Editing an antibody Fv against a Desulfonatronovibrio UPF0235 protein

The target is D5R98_06635, a UPF0235 family protein from Desulfonatronovibrio. The site spans two helices and nearby loops, mixing hydrophobic and charged side chains. The binder is an antibody Fv with a heavy chain (HC) and a light chain (LC), each numbered sequentially. All structures and changes in binding here come from computation, not measurement.

Target sequence: MDFLEKIDDSTWRVRILVQPGAKNSEIQGIQENRLKVRIQARPVEGKANKDLCSFLAQAIGIRKSQLQLEKGLTSRQKSILISGVSEDLRKIFIKKYNHFN

Starting Fv: VH: EVQLQESGPSLVKPSQTLSLTCSVTGDSGILTSWSWIRKFPGNKLEYMGYILLDGDTQYHPSLKSRISITRDTSKNQHYLQLSSVTTEDTATYYCANKFGEYWGEGTLVTVSA VL: DIVLTQSPATLSVTPGDSVSLSCRASQSVRYFLHWYQQKSHESPRLLIKYASTLVSGIPSRFSGSGSGTDFTLSINSVETEDFGMYFCQQSDGDTFTFGGGTKLEIK

Here is the predicted structure of the unmutated complex.
Amino acid sequence: MDFLEKIDDSTWRVRILVQPGAKNSEIQGIQENRLKVRIQARPVEGKANKDLCSFLAQAIGIRKSQLQLEKGLTSRQKSILISGVSEDLRKIFIKKYNHFN
Amino acid sequence: EVQLQESGPSLVKPSQTLSLTCSVTGDSGILTSWSWIRKFPGNKLEYMGYILLDGDTQYHPSLKSRISITRDTSKNQHYLQLSSVTTEDTATYYCANKFGEYWGEGTLVTVSA
Amino acid sequence: DIVLTQSPATLSVTPGDSVSLSCRASQSVRYFLHWYQQKSHESPRLLIKYASTLVSGIPSRFSGSGSGTDFTLSINSVETEDFGMYFCQQSDGDTFTFGGGTKLEIK
């Protein structure tokens, strides 16, 4: 999966396309090999990044501290490291979100 | 369809440990986190805590010394233990997934001498 | 603990009325605020997640709005099956909390 890359047995990279300032927070699906995510936070970069991490952590069932913005601090195209997750959790994450159009 | 069902005693004596089981059916393996919630007389809800798929837990601070949430993924079950109960623990106990999309029917537990 | 204060405690309406229920948080929960309905002898039912997202299968007469500390659940043209308790719940803190509830009852 181009949007989800294994780094090691407990660390994954997810590639994101973020749309801040949306009416509703939601994962819309995969676009251009990125997980497209709408978030309600205004496009003030610090708020959007914080809200994105909080929303993603809740959506996949992990703690916020397991998400680290790696690239794209000021870009809509972001890379986020997910740490401390088992292979079972990754498989559940892929199963849950790999069916979006 | 995902279904959750609580089971356990309906009557527990003060100072004992309340033990409940939540059995999950119909989940295709996409639900990752599980919760226990209780409703007191007077229609007040308390979010007791949750367990993540990896076994990590978060508990309401008022319950932290008395609560344990565990799970057995091979049986599709998760469990609540609440030690040293008092009459103030009388409530209807619900299991749910963390996001509250699916709830059990609830089980009334009365703590009485 | 993040305290959620719901008002009014009781709201008496006639079917067909449109109503708004309030939830106020003691500190910002951003948009991590969810709404539940609980009818007598039933389990809670999730209506709205993340302040404004209508859950699949919930009638479109329900809507949510707000962010930060002030949130509203709106019911456009209340139907007889809508009477019961309504709770808000926040998931921004490590400890999740519920509001005290609003009872929606027939006038």
């Amino acid at each position: 999966m181009d949007f989800l890359e294994k780094i090691d047995d407990s660390t994954w990279r997810v590639r994101i396309l973020v749309q801040p300032g949306a009416k509703n927070s939601e994962i819309q699906g995969i676009q251009e090999n990125r997980l497209k995510v709408r978030i309600q936070a205004r496009p003030v970069e610090g708020k959007a990044n914080k809200d994105l991490c909080s929303f993603l952590a809740q959506a996949i069932g992990i703690r916020k501290s397991q998400l680290q913005l790696e690239k794209g601090l000021t870009s809509r195209q972001k890379s986020i490291l997910i740490s401390g997750v088992s292979e079972d959790l990754r498989k559940i994450f892929i199963k849950k979100y790999n069916h979006f159009n | 369809e995902v279904q959750l069902q609580e089971s356990g005693p309906s009557l527990v004596k003060p100072s004992q440990t309340l033990s409940l089981t939540c059995s999950v059916t119909g989940d295709s393996g996409i639900l990752t986190s599980w919760s226990w919630i209780r409703k007191f007389p007077g229609n007040k809800l308390e979010y007791m805590g949750y367990i993540l798929l990896d076994g990590d837990t978060q508990y309401h601070p008022s319950l932290k010394s008395r609560i344990s949430i565990t799970r057995d993924t091979s049986k599709n079950q998760h469990y609540l233990q609440l030690s040293s109960v008092t009459t103030e623990d009388t409530a209807t106990y619900y299991c749910a997934n963390k996001f509250g999309e699916y709830w059990g029917e609830g089980t009334l537990v009365t703590v009485s001498a | 603990d993040i305290v959620l204060t719901q008002s009014p405690a009781t709201l008496s309406v006639t079917p067909g009325d449109s109503v708004s229920l309030s939830c106020r948080a003691s500190q910002s929960v951003r948009y991590f605020l969810h709404w539940y309905q609980q009818k007598s002898h039933e389990s809670p039912r999730l209506l709205i997640k993340y302040a404004s997202t209508l859950v699949s299968g919930i009638p479109s007469r329900f809507s949510g709005s707000g962010s930060g500390t002030d949130f509203t659940l709106s019911i456009n043209s209340v139907e007889t099956e809508d009477f019961g308790m309504y709770f808000c719940q926040q998931s921004d803190g490590d400890t999740f909390t519920f509001g005290g509830g609003t009872k929606l009852e027939i006038k």

At the start, the HC lies against target Ile62, Arg63, Ile92 and Lys95, while the LC covers the helix running from target Lys50 to Gln58 and reaches Asn24, Ser25 and Gln40. Each mutant is compared with the parent sequence, meaning the best design so far.

By the model's reckoning, the HC G29L plus HC L52F mutant is a stronger binder than the parent sequence. In CDR-H2, Leu52 packs against target Ile62, whereas the broader Phe covers Arg63 too. Leu29 in CDR-H1 only grazes target Lys95, and HC Ser28 loses its backbone hydrogen bond there. The ring is a plausible source of the gain, though neither edit is tested alone. Both are carried forward.

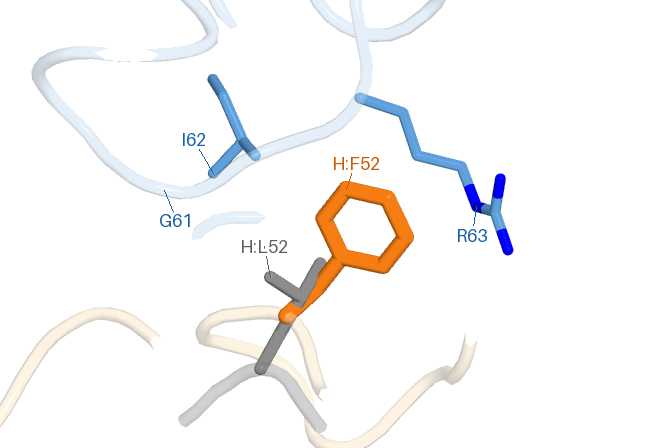
HC L52F beside target Gly61, Ile62 and Arg63, with the old side chain gray, the new one orange and target residues blue. Only one of the repeated predictions is pictured each time, with dashes for its possible hydrogen bonds; the text counts only contacts that most of the models share.

With HC F99I and LC T53R, the Fv is expected to bind about as tightly. Arg53 in CDR-L2 keeps the contact with target Asn24 and adds a salt bridge to Glu26, but Ile99 in CDR-H3 gives up most of Phe's packing on target Gln58. The effects may cancel, or both may be small. The parent sequence stays.

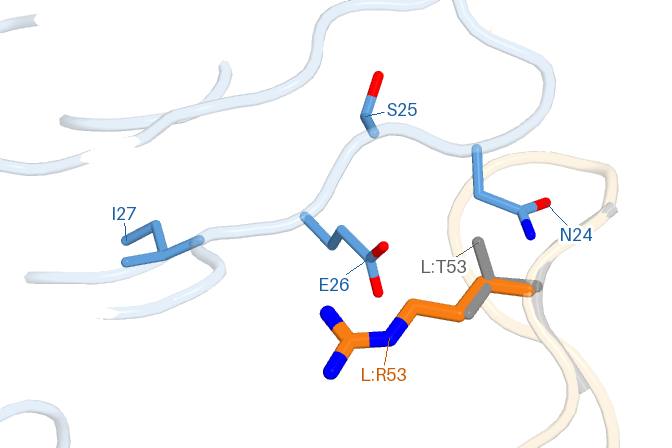
LC T53R near target Asn24, Ser25 and Glu26.

For HC S28Q with LC T53N, the predicted interface is about as good as that of the parent sequence. Neither Ser nor Gln at HC 28 makes steady contact. Asn53 still rests on target Asn24 and adds a hydrogen bond to the Ser25 backbone, which may merely replace one with water. Neither edit is kept.

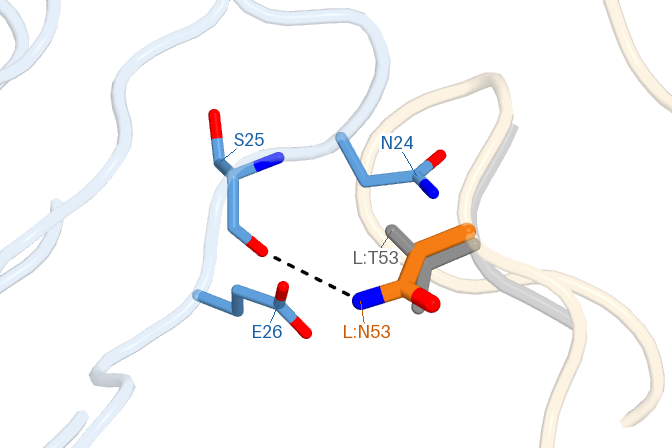
LC T53N near target Asn24, Ser25 and Glu26.

In silico, LC S52Q with LC T53H should leave affinity about the same. Gln52 keeps Ser's hydrogen bond to the target Lys23 backbone but trades those to Asn24 and Gln40 for packing on Gln40. His53 lies against Asn24 as Thr does. This part of CDR-L2 seems tolerant of polar swaps, and the parent sequence is unchanged.

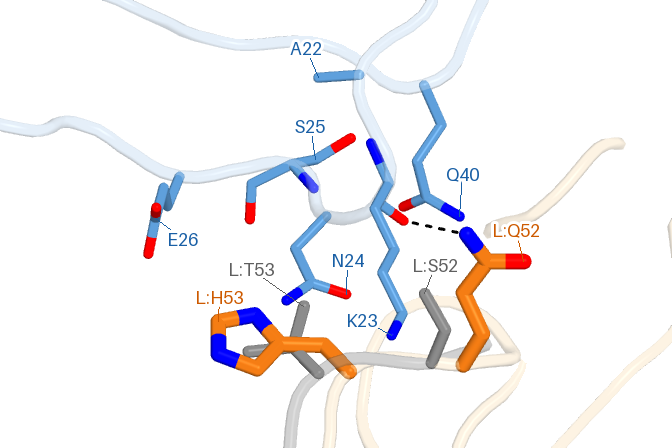
LC S52Q and T53H near target Lys23, Asn24 and Gln40.

Engineered into the parent sequence, HC F99Q and LC Y31F are predicted to tighten binding. In CDR-L1, Tyr31 touches target Gln40 and Ala41, while Phe packs against Ser25, Ile39, Gln40, Asp51 and Phe55. Without a hydroxyl to accommodate, the ring may settle better into this partly hydrophobic patch. Gln99 replaces packing on target Gln58 with a hydrogen bond to its backbone. Although LC Tyr50 loses two hydrogen bonds, the pair wins and is carried forward.

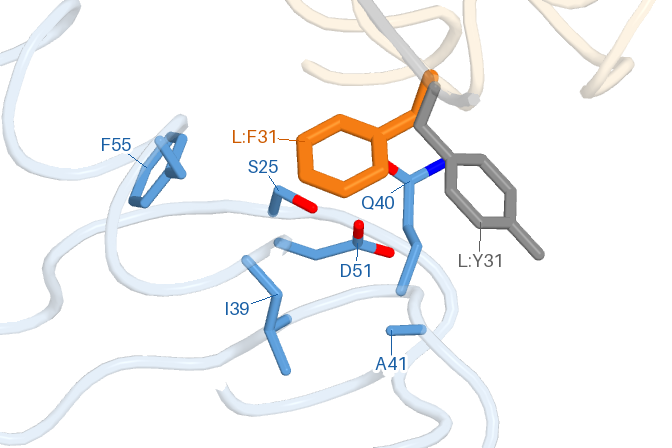
LC Y31F among target Ser25, Ile39, Gln40, Asp51 and Phe55.

Once HC D54N and LC F31Y are made, the Fv is expected to grip the target more loosely. Restoring Tyr31 shrinks that residue's packing to target Gln40 alone. In CDR-H2, neutral Asn54 forfeits Asp's salt bridge to target Arg63 and only brushes Gln66 and Gly84. Either loss could matter, and both edits are dropped.

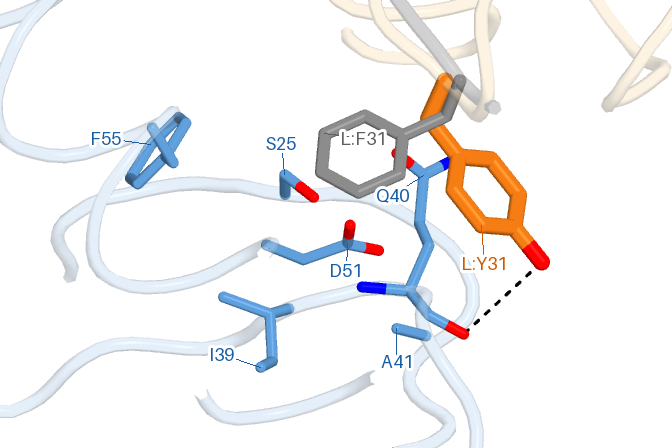
LC F31Y among target Ser25, Ile39, Gln40, Asp51 and Phe55.

The model rates the HC I30L plus HC K98M mutant a stronger binder than the parent sequence. Ile30 in CDR-H1 scarcely reaches target Ile92, whereas Leu packs on Lys95 and hydrogen bonds to Lys96 through its own backbone. In CDR-H3, Lys98 has no steady contact, but uncharged Met packs on target Gln58. HC Leu53 also gains contacts with target Gly61, Ile62 and Glu87, suggesting that the HC seats better as a whole. Both edits join the parent sequence.

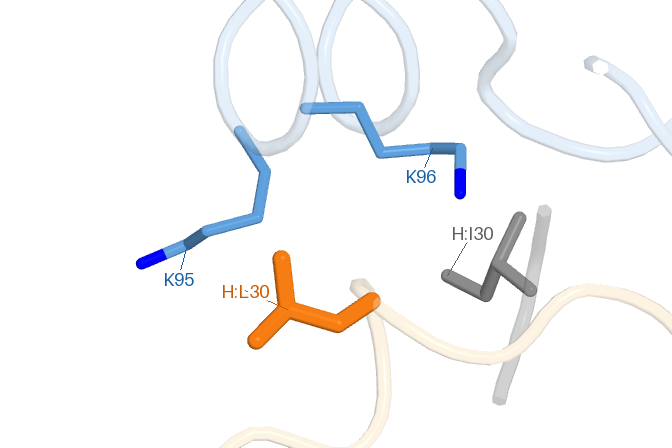
HC I30L near target Lys95 and Lys96, with the old binder laid onto the new pose.

With HC D54E and LC F32L, the Fv is expected to bind less tightly. Glu54 keeps the charge but leaves target Arg63 for Val85 and the Ser86 backbone, so side-chain length appears to matter too. In CDR-L1, Phe32 spans target Ser54, Phe55 and Gln58, while Leu retains only Gln58. Neither edit is kept.

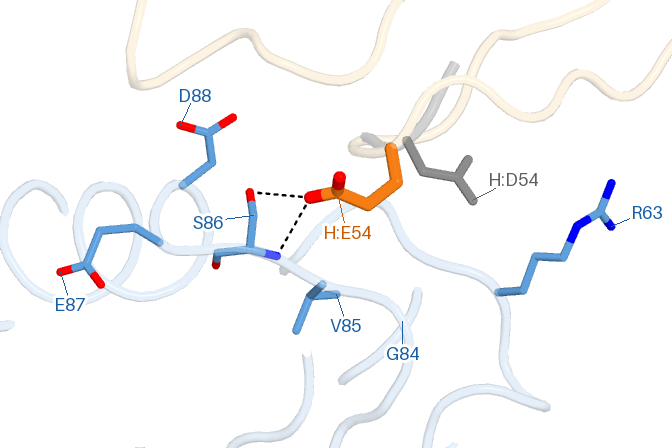
HC D54E near target Arg63, Val85 and Ser86.

For HC F52G with LC F32G, the predicted interface is far worse than that of the parent sequence. Gly52 loses target Ile62 and hardly reaches Arg63, and Gly32 has no steady contact. Removing both rings probably leaves gaps and makes the loops more flexible. The mutant is discarded.

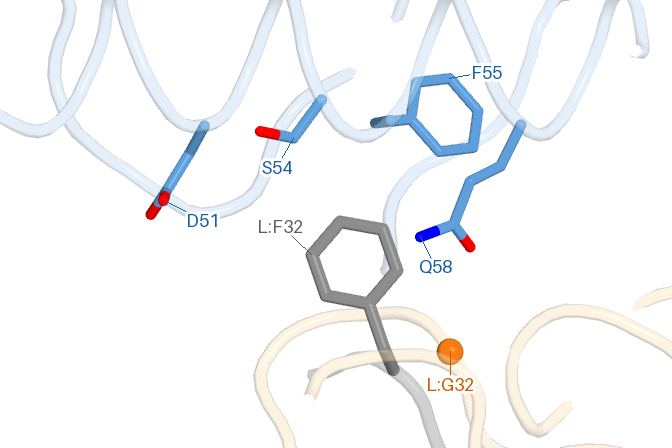
LC F32G facing target Ser54, Phe55 and Gln58.

In silico, HC L29F with LC F31W should make little difference to affinity. Trp31 keeps all of Phe's packing partners and adds a hydrogen bond to target Asp51. Phe29 touches target Lys91 as well as Lys95, but HC Leu30 loses its bond to Lys96. Larger rings seem to fit without a net benefit, so the parent sequence stands.

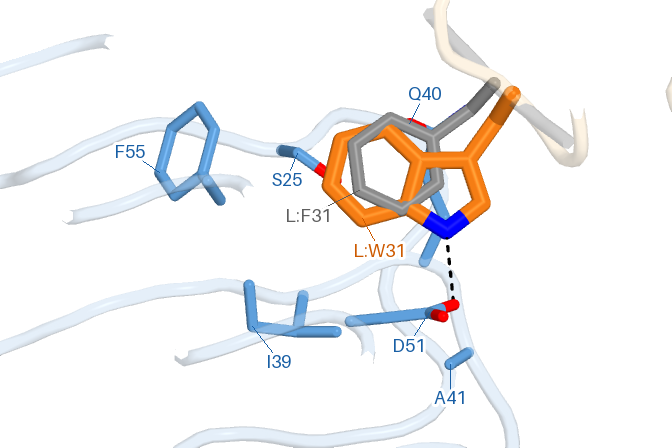
LC F31W among target Ser25, Ile39, Gln40, Asp51 and Phe55.

Introduced together, LC F31K and LC Y50F are predicted to loosen binding. Flexible, charged Lys31 packs only on target Gln40, abandoning the rest of the ring's patch. In CDR-L2, the parent's Tyr50 again hydrogen bonds to target Gln40 and Gln58, while Phe keeps just the packing on Phe55. A hydroxyl that seems unhelpful at LC 31 may thus be useful at LC 50. Both edits are dropped.

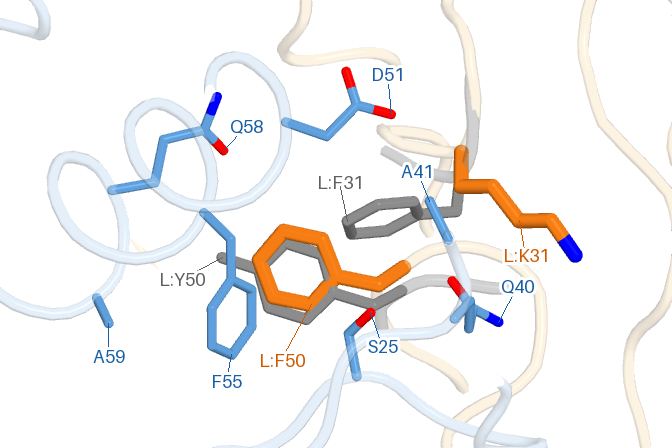
LC Y50F and F31K near target Gln40, Asp51, Phe55 and Gln58.

Once LC Y50K and LC T53V are made, the modelled grip is far looser. Lys50 still touches target Phe55 but loses both of Tyr's hydrogen bonds. Val53 packs on target Asn24 and lacks the bond that Thr now makes to the Ser25 backbone. Since earlier polar swaps at LC 53 are tolerated, the cost may lie in losing polarity there, in replacing Tyr50, or both. The parent sequence stays.

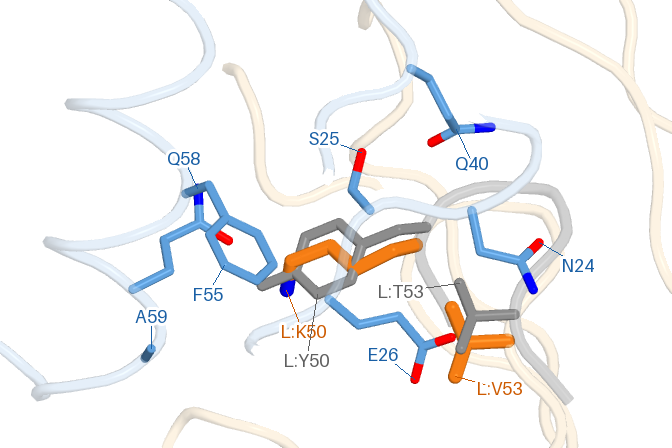
LC Y50K and T53V near target Asn24, Ser25, Phe55 and Gln58.

By the model's reckoning, the HC T32I plus LC F32L mutant is a far weaker binder. In CDR-H1, Ile keeps Thr's packing on target Ile92 but has no hydroxyl to bond with the Ile60 backbone. LC Leu32 only skims target Ser54 and Gln58. HC Leu30, Leu53 and Met98 also lose contacts, suggesting that the disturbance spreads. Neither edit is kept.

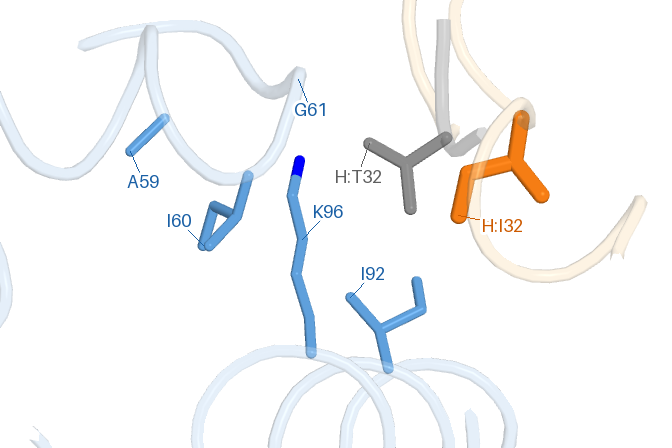
HC T32I near target Ile60 and Ile92.

With LC R30T and LC F32I, the Fv is expected to bind less tightly. In CDR-L1, Arg30 forms a salt bridge with target Asp51 and a hydrogen bond with Ser54. Thr only packs on Asp51, though it avoids placing a positive charge near Lys64. Ile32 holds target Ser54 and Phe55 but misses Gln58. Both edits are dropped.

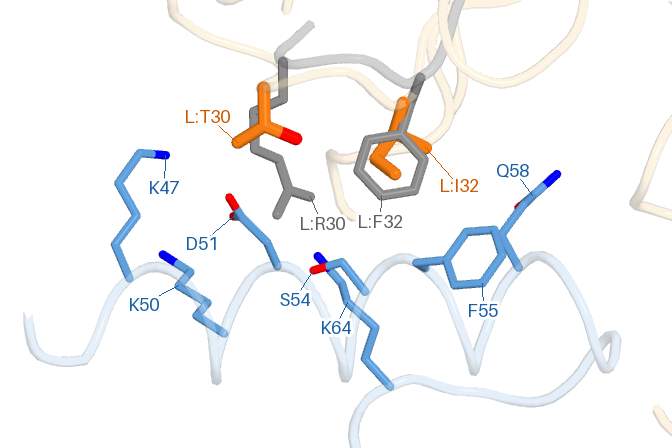
LC F32I and R30T near target Asp51, Ser54, Phe55 and Gln58.

For LC R30K with LC F31Y, the predicted interface is worse than that of the parent sequence. Lys30 preserves the salt bridge to target Asp51 but loses the bond to Ser54. Tyr31 packs only on target Gln40 and Asp51, again covering less than Phe. The parent sequence is retained.

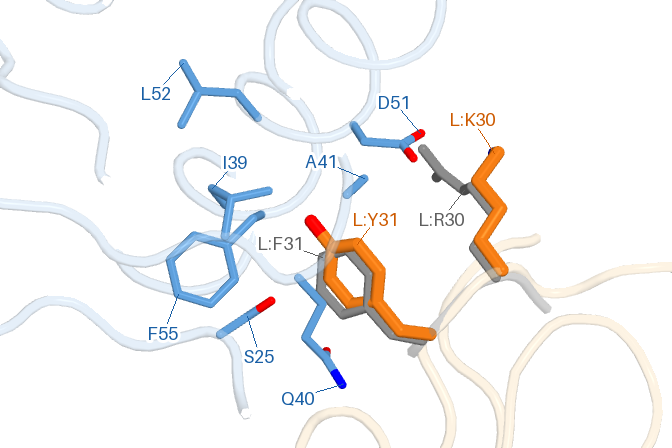
LC F31Y and R30K near target Ile39, Gln40, Asp51 and Phe55.

In silico, HC S33L with HC L53Y should lower affinity. Leu33 in CDR-H1 packs on target Gly61, which Ser only grazes. In CDR-H2, however, Tyr53 gives up Leu's backbone hydrogen bond to Gly61 and its packing on Ile62, Glu87 and Ile92, merely brushing Ser86 and Asp88. The ring may be too bulky for this spot. Neither edit is kept.

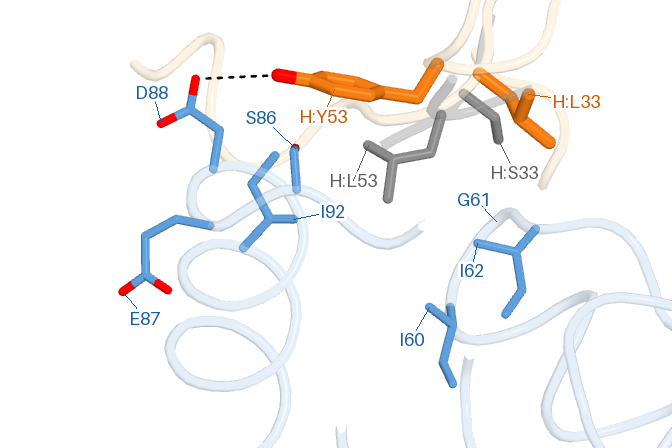
HC L53Y and S33L near target Gly61, Ile62, Glu87 and Ile92.

Engineered into the parent sequence, HC S33E and LC F32Y are predicted to loosen binding greatly. Yet Tyr32 keeps Phe's packing and adds hydrogen bonds to target Asp51 and the Phe55 backbone, and Glu33 packs on target Gly61. LC Arg30 does lose its salt bridge to Asp51, and HC Leu30 and Leu53 each lose a contact. Burying Glu's charge may also be costly, but the contacts do not fully explain so large a drop. The mutant is discarded.

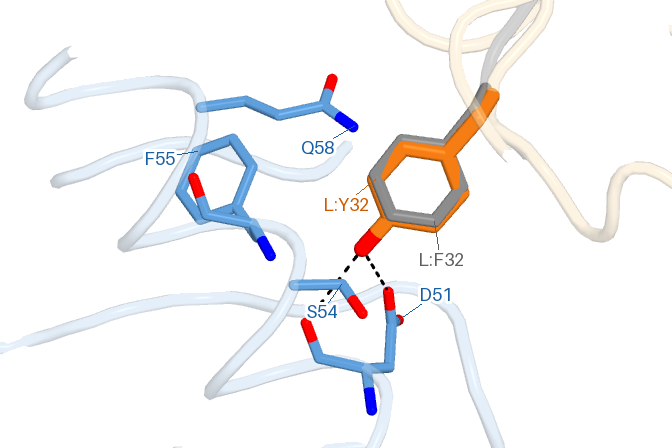
LC F32Y facing target Asp51, Ser54, Phe55 and Gln58.

The best design overall carries HC G29L, I30L, L52F, K98M and F99Q, plus LC Y31F. It is predicted to bind far better than the starting Fv, with a confidently modelled interface.

Final Fv: VH: EVQLQESGPSLVKPSQTLSLTCSVTGDSLLLTSWSWIRKFPGNKLEYMGYIFLDGDTQYHPSLKSRISITRDTSKNQHYLQLSSVTTEDTATYYCANMQGEYWGEGTLVTVSA VL: DIVLTQSPATLSVTPGDSVSLSCRASQSVRFFLHWYQQKSHESPRLLIKYASTLVSGIPSRFSGSGSGTDFTLSINSVETEDFGMYFCQQSDGDTFTFGGGTKLEIK

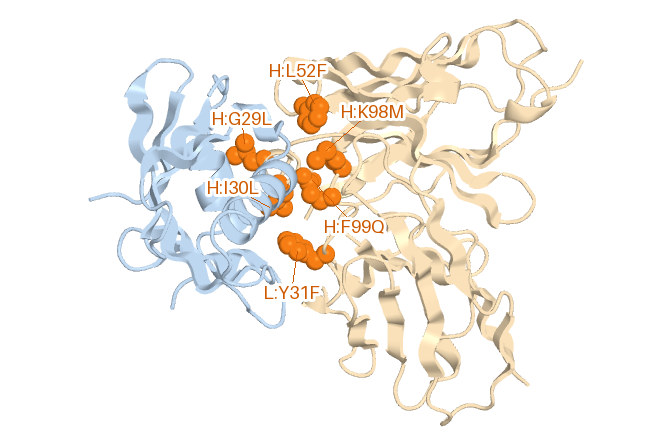
The final complex, with the target pale blue, the binder pale orange and side chains that differ from the start as orange spheres.

Because the edits come in pairs, preferences at single positions remain inferences. On the LC, the predictions favor Phe31, or perhaps Trp, against target Ile39 and Phe55, and Phe32 across Ser54, Phe55 and Gln58. They also favor Arg30 paired with target Asp51, and Tyr50 bonding to Gln40 and Gln58. LC 52 and 53 appear to accept other polar residues.

On the HC, they favor Phe52 and Leu53 around target Ile62, Asp54 alongside Asp56 at Arg63, Leu29 and Leu30 against Lys95, and Thr32 bonding to the Ile60 backbone. Met98 and Gln99 complete the contacts around target Gln58. The predictions argue against Tyr or Lys at LC 31, replacing LC Phe32, stripping away rings or bonded hydroxyls, and adding bulk at HC 33 or 53. Extra contacts alone do not ensure better predicted binding, particularly when existing ones are displaced.